The starting design is a 124-residue nanobody modelled against the bacterial flagellar protein FlbD. Its CDR3 loop runs along a target strand and reaches a neighbouring helix, while CDR1, CDR2 and part of the framework meet the end of that helix and the long loop after it. All structures and binding outcomes here come from computation, not measurement. Numbering is sequential along each chain and follows no antibody scheme.

Target sequence: MIKVKRLNGKEFVVNSDLILYVEETPDTVITLTTGQKIVVAETVDEIIDKVVDFKSKPIMYIRKMEGKEV

Starting design: QVQLVESGGGLVQAGGSLRLSCAASRYSYDRLAIAWFRRAPGKEREFVAAINLIDGSTYYADSVKGRFTISRDHAKNTVSLQMNSLRPEDTAVYYCAIRVIIKTGKYMEIRSYWGQGTRVTVSA

Computed backbone of the complex, before any changes:
């Protein structure tokens, strides 16, 4: 879980295990594995820092991928 | 693109030991975690062990706790699974998986990659 801010400064929490990708266009948009898109005030670099600083418990979230047997 | 190569599988008698290794070919940013999973004949893939690459925390399935040890070699960028006191029910194809951050300019993504597997057979 990481804390992020909407453009108006309001904080909310994102499950970092659900983040698929993040891009600045020019606002930072987080795309979740569900396909949902969230606009946040942070830069991509700030999101990376928050994900890295958060102690992740990845064992239950390592997803079945396409070609899981490859 | 990350390629994972497992090694160290083989045939061993019950009570024996094996050491599996997982090497990543490259990464462009931080590695989040490496985990081992296994699939026995006729069974679903199950979790075995994981290591958080940020803080070094380790996690084990109850069935292997006390017998298996996951560790990292920081210099070689590899993760190993030491398997001791092996039992016939440990027979499976063992897969490593890695979760990484990939960054390109103003874009990042989190990806998971799986190796092709290494076979471990434990004879009675």

In CDR3, Lys106, Met108 and Ile110 pair backbone to backbone with target Glu24, Val22 and Leu20, and Arg99, Lys103 and Lys106 form salt bridges with target Asp17, Asp45 and Glu24. Binder Leu32 and Ile101 rest on the helix, and binder Asn52 hydrogen-bonds to the backbone of target Ser56.

Step 1 changes isoleucine 34 to methionine, at a CDR1 position with no lasting target contact. The variant is predicted to bind more tightly and becomes the working design, on which further replacements are made. Met34 also stays clear of the target, and binder Asp55 loses its salt bridge to target Lys55, so the contacts do not explain the gain.

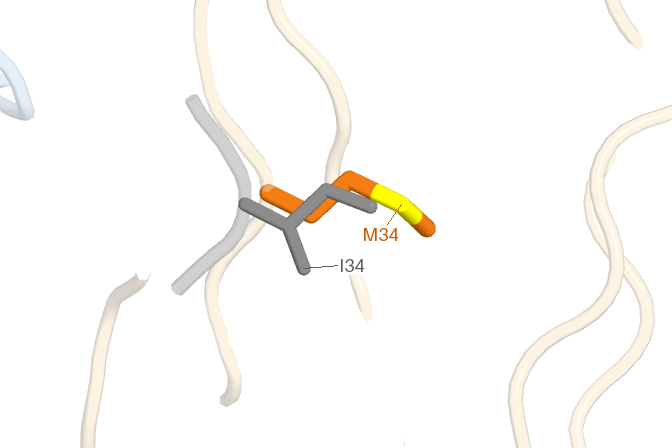
Isoleucine 34 to methionine, with the old side chain gray and the new one orange; target residues, blue in close-ups, are too distant to appear. These views use one predicted model apiece and draw its polar contacts as dashes; the text goes by what most predictions agree on, which may be fewer bonds.

Step 2 changes lysine 103 to arginine and methionine 108 to threonine. Lys103 pairs with target Asp45 and lies against Ile48, while Met108 sits among target Val22, Val44 and Ile48. Together they are predicted to impair binding severely and are dropped. No reliable pose emerges. Threonine may be too short and polar for the hydrophobic patch between strand and helix, but its effect cannot be separated from the arginine's.

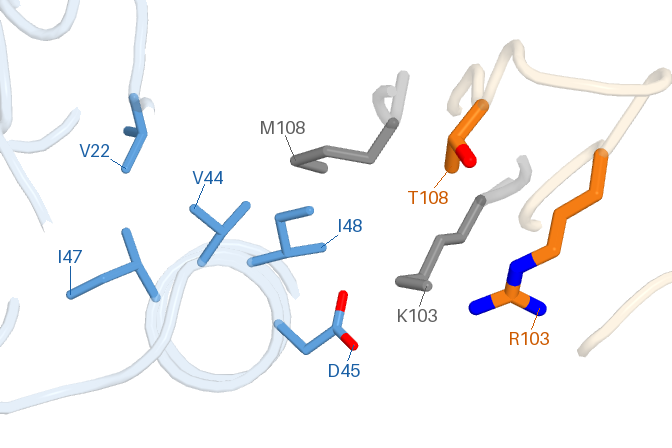
Methionine 108 to threonine and lysine 103 to arginine, with target Val22, Val44, Asp45 and Ile48.

In step 3, the replacements are tyrosine 59 to arginine and lysine 103 to isoleucine. Tyr59, in CDR2, rests on target Lys57, and Lys103 meets target Asp45 and Ile48. This variant is predicted to bind far more weakly and is set aside. Its placement is uncertain, but isoleucine cannot keep the salt bridge, and arginine could be repelled by the target lysine.

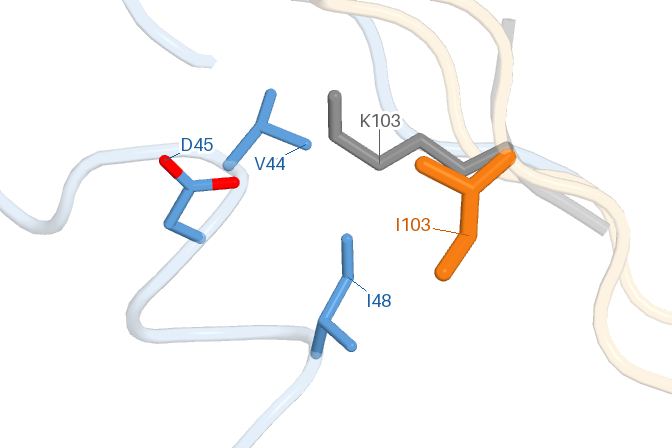
Lysine 103 to isoleucine, with target Val44, Asp45 and Ile48.

Step 4 changes tyrosine 59 to glutamate, beside target Lys57, and tyrosine 107 to asparagine, where CDR3 covers target Tyr21 and Glu23. The pair is predicted to impair binding, so the working design stands. The complex cannot be modelled with confidence, though losing aromatic surface at either site is a plausible cost.

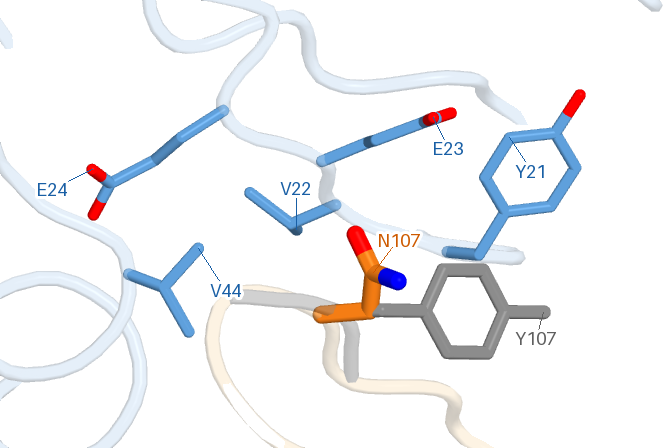
Tyrosine 107 to asparagine, with the target strand from Tyr21 to Glu24.

Step 5 changes only glutamate 109 to arginine, at a CDR3 position lying against target Tyr21. Predicted to bind more weakly, the variant is not kept. Arg109 touches the same tyrosine, so the contacts offer no explanation. Reversing the charge in an already positive loop may be unfavorable.

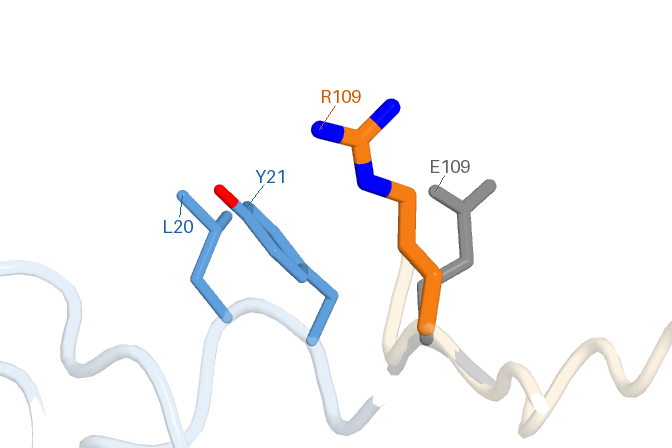
Glutamate 109 to arginine, with target Leu20 and Tyr21.

Step 6 combines alanine 35 to leucine with isoleucine 101 to tryptophan. Ala35, in CDR1, grazes target Ile62, and Ile101 sits on Ile48 and Val51 of the target helix. The combination is predicted to impair binding greatly and is discarded. It yields no dependable pose. Both side chains grow, and either may be too bulky for the available space.

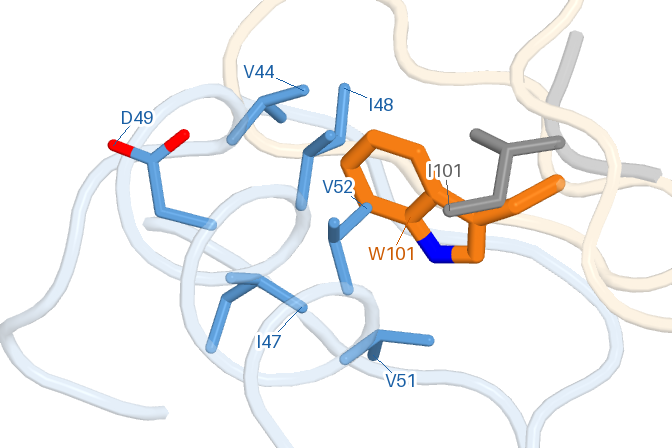
Isoleucine 101 to tryptophan, laid onto the earlier design's pose, with target helix residues including Ile48 and Val51.

Step 7 changes isoleucine 54 to asparagine in CDR2 and serine 112 to aspartate in CDR3. Ile54 leans on target Val52, and Ser112 only brushes target Met65. The result is predicted to bind much more tightly and becomes the working design. Asn54 hydrogen-bonds to the backbone of target Val52. Asp112 forms a salt bridge with target Arg63 and lies against target Val70, with a hydrogen bond between their backbones. The pose shifts, bringing binder Leu32 onto target Val52 and binder Ala33 and Ala35 onto target Ile59. The new polar contacts and the reseated CDR1 probably contribute, though neither replacement can be credited alone.

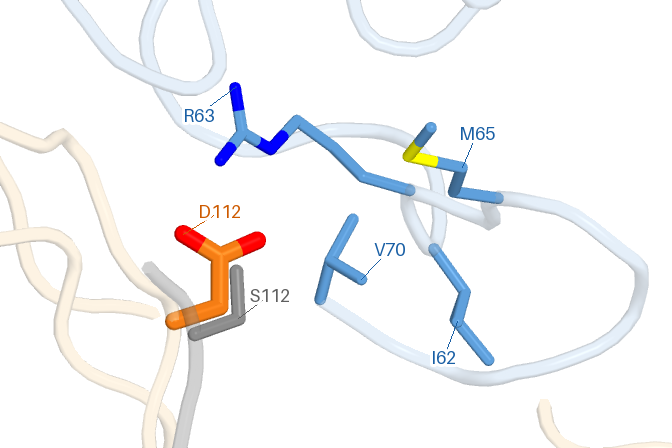
Serine 112 to aspartate, with target Ile62, Arg63, Met65 and Val70.

Step 8 alters CDR1 with aspartate 30 to isoleucine and alanine 33 to glycine. Asp30 has marginal contact with target Ile48, and Ala33 rests on target Pro58 and Ile59. These replacements are predicted to improve binding, and both are carried forward. Ile30 lightly touches target Ile48 and Val52, and Gly33 just reaches the alanine's former partners. The Asn54 hydrogen bond and Asp112 salt bridge disappear, so the contacts do not readily account for the gain. A nonpolar residue may simply suit the hydrophobic helix face better than a charged one.

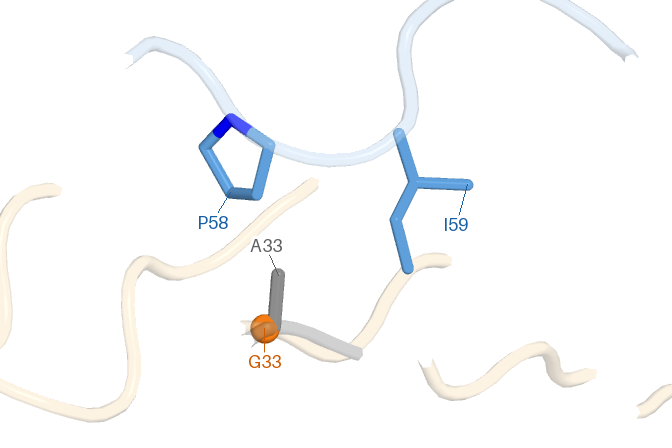
Alanine 33 to glycine, with target Pro58 and Ile59.

Step 9 changes leucine 32 to proline and glycine 33 to valine. Leu32 covers target Val51 and Val52, while Gly33 skims target Pro58 and Ile59. The variant is predicted to bind much more weakly and is rejected. Val33 meets target Pro58 and Met60, and Ile30 settles on target Ile48, but Pro32 makes no steady contact. Hydrogen bonds from binder Asn52 and Asp112 to the target also vanish. Proline may both remove useful packing and distort the loop.

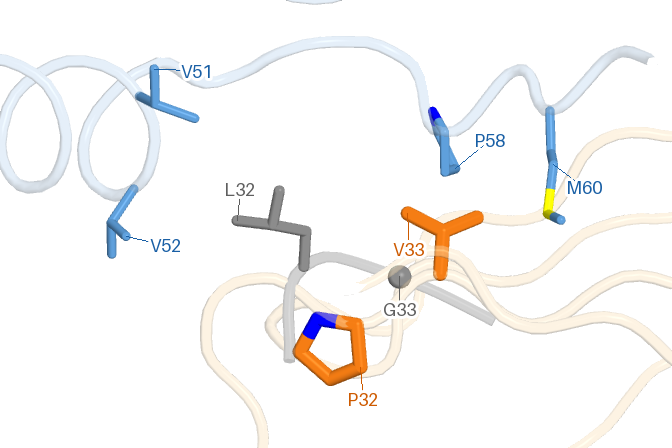
Leucine 32 to proline and glycine 33 to valine, with target Val51, Val52, Pro58 and Met60.

Step 10 pairs alanine 50 to leucine with arginine 99 to tryptophan. Ala50, in CDR2, touches target Pro58. Arg99 bridges to target Asp17 and lies against target Ile59 and the like-charged Arg63. The pair is predicted to impair binding sharply and is not retained. Leu50 still touches the proline, while Trp99 meets target Tyr61 and Met65. In the shifted pose, binder Ala35 and Phe37 leave target Ile59. The missing salt bridge or the added bulk at either site could be responsible.

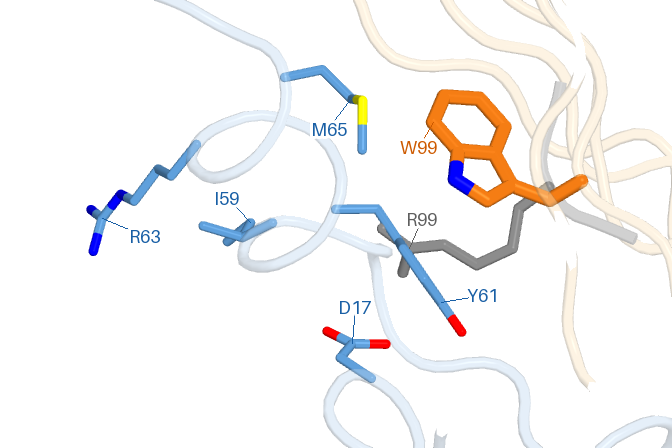
Arginine 99 to tryptophan, with target Asp17, Ile59, Tyr61, Arg63 and Met65.

Step 11 changes arginine 99 to phenylalanine and tyrosine 107 to arginine. Arg99 contacts target Asp17, Ile59 and Arg63, and Tyr107 covers target Tyr21 and Glu23. This design is predicted to bind far more weakly, leaving the working design in place. Arg107 keeps the tyrosine's partners and adds a salt bridge to target Glu23, while Phe99 meets target Tyr61, Lys64 and Met65. The pose shifts, with the same losses at target Ile59 as in step 10. That shared pattern suggests Arg99 helps position the binder, although neither step isolates it.

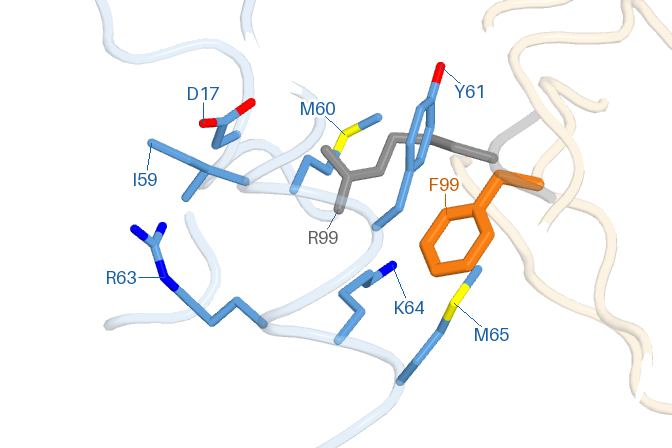
Arginine 99 to phenylalanine, with target Asp17, Ile59, Tyr61, Arg63, Lys64 and Met65.

Step 12 changes lysine 106 to arginine. Lys106 holds target Glu24 through packing, a backbone hydrogen bond and a salt bridge. Predicted binding is essentially unchanged, and lysine stays. Arg106 keeps the packing and hydrogen bond without the salt bridge, which suggests that this charge pair adds little.

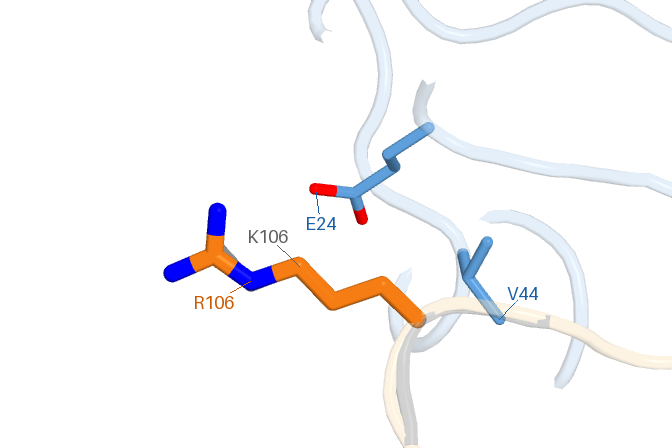
Lysine 106 to arginine, with target Glu24 and Val44.

Step 13 changes glycine 33 to valine alone, where the glycine skims target Pro58 and Ile59. The variant is predicted to bind about as tightly as the working design, which keeps glycine. Val33 rests on target Pro58, and target Ile59 trades binder Ala35 and Phe37 for Phe47 and Tyr59. Since valine is tolerated, the loss in step 9 probably comes from the proline, alone or in combination with it.

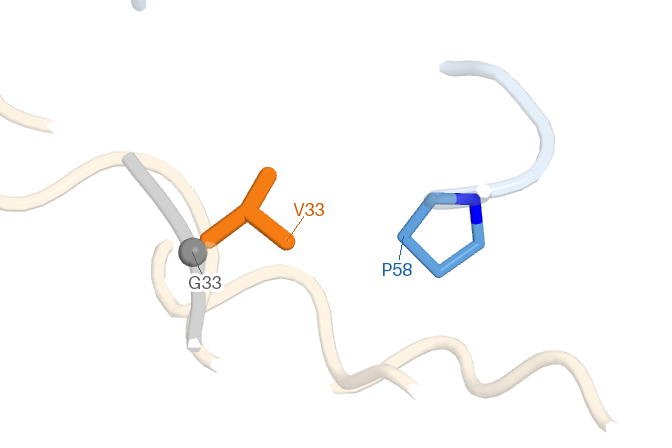
Glycine 33 to valine, with target Pro58.

In step 14, asparagine 54 to aspartate accompanies arginine 111 to histidine in CDR3. The old residues only graze target Val52 and Val70, respectively. The replacements are predicted to impair binding substantially, and neither is kept. Asp54 still grazes target Val52, His111 brushes target Arg63, and binder Asp112 loses its backbone hydrogen bond to target Val70. That loss or the more negative charge may matter, but such light contacts explain little of so large an effect.

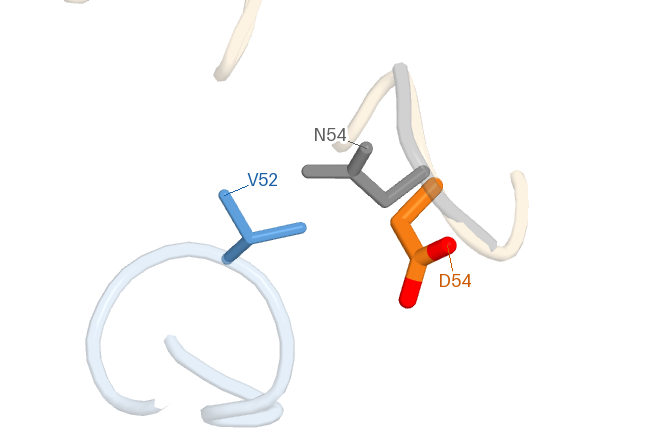
Asparagine 54 to aspartate, with target Val52.

Step 15 changes glutamate 109 to leucine and aspartate 112 to isoleucine. Glu109 lies against target Tyr21, and Asp112 touches target Val70 and pairs with its backbone. Predicted to bind much more weakly, this variant is dropped. Leu109 moves to target Leu20, and Ile112 touches target Val70 without the hydrogen bond. Binder Asn54 and Trp114 gain hydrogen bonds, but binder Phe37, Arg45 and Asn52 lose some packing. One or both acidic residues may help hold CDR3 in a favorable arrangement.

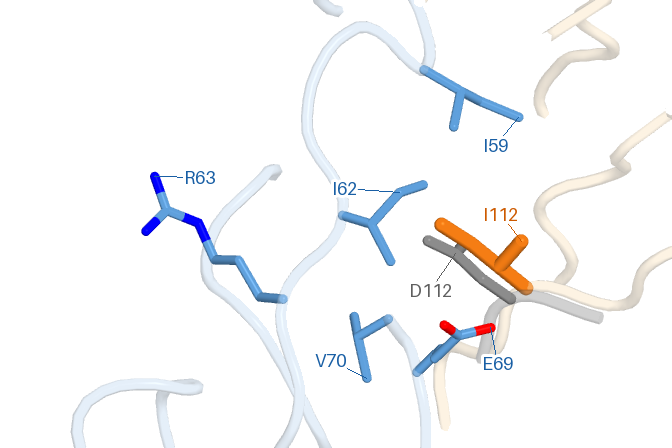
Aspartate 112 to isoleucine, with target Ile59, Ile62, Arg63, Glu69 and Val70.

Step 16 alters CDR2 with asparagine 52 to leucine and aspartate 55 to threonine. Asn52 hydrogen-bonds to the backbone of target Ser56 and touches Pro58, while Asp55 rests on target Lys55. The pair is predicted to impair binding and is not adopted. Leu52 touches the same target residues, but its side chain cannot hydrogen-bond, and Thr55 has no stable partner. These losses probably outweigh the return of the bond between binder Asn54 and target Val52.

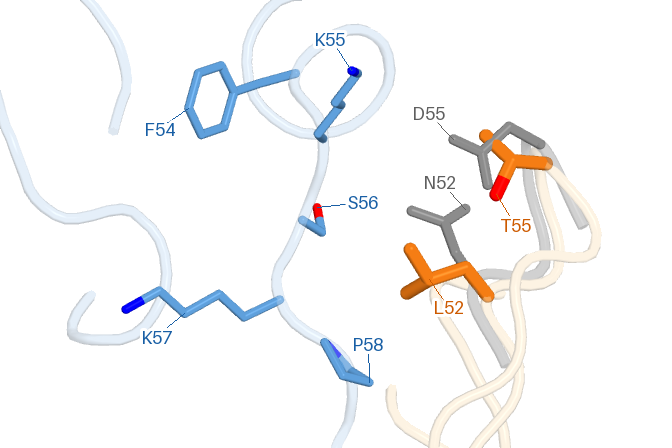
Asparagine 52 to leucine and aspartate 55 to threonine, with the target loop from Phe54 to Pro58.

The best design overall is the one from step 8, which is predicted to bind far more tightly than the start. It carries Met34 from step 1, Asn54 and Asp112 from step 7, and Ile30 and Gly33 from step 8, and its interface is modelled with confidence.

Final design: QVQLVESGGGLVQAGGSLRLSCAASRYSYIRLGMAWFRRAPGKEREFVAAINLNDGSTYYADSVKGRFTISRDHAKNTVSLQMNSLRPEDTAVYYCAIRVIIKTGKYMEIRDYWGQGTRVTVSA

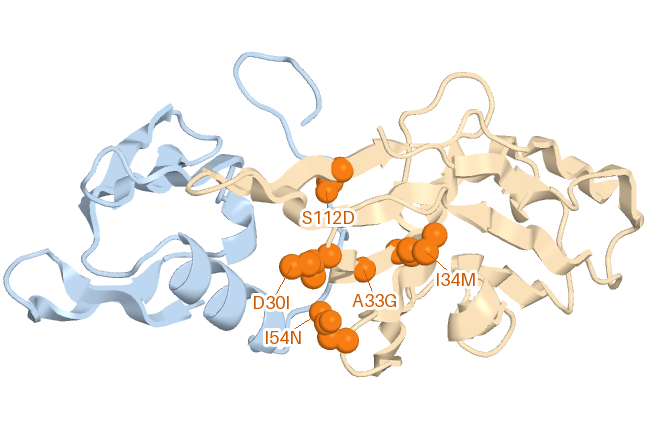
The whole final complex, with the target pale blue, the binder pale orange and the side chains that differ from the start as orange spheres.

Against FlbD, the predictions favor a CDR3 whose backbone pairs with the target strand from Leu20 to Glu24 and with target Val70. Aliphatic side chains at binder Leu32, Ile101 and Met108 cover the hydrophobic helix face, and positive ones at Arg99 and Lys103 meet target Asp17 and Asp45. Aromatic binder residues add packing, Tyr107 on the strand and Phe37 and Tyr59 on the long target loop. The favored binder also has neutral amides at 52 and 54, acidic residues at 109 and 112, and methionine at 34, with isoleucine at 30 alongside glycine at 33. Valine at 33 and arginine at 106 are tolerated.

The predictions disfavor arginine at binder position 109 and, by inference, proline at 32. They also count against variants with aromatics at 99, added bulk at 35 and 101, threonine at 108, leucine at 52, isoleucine at 103 or 112, or aspartate at 54 with histidine at 111. Those warnings come from paired replacements, so they apply most firmly to the combinations tried.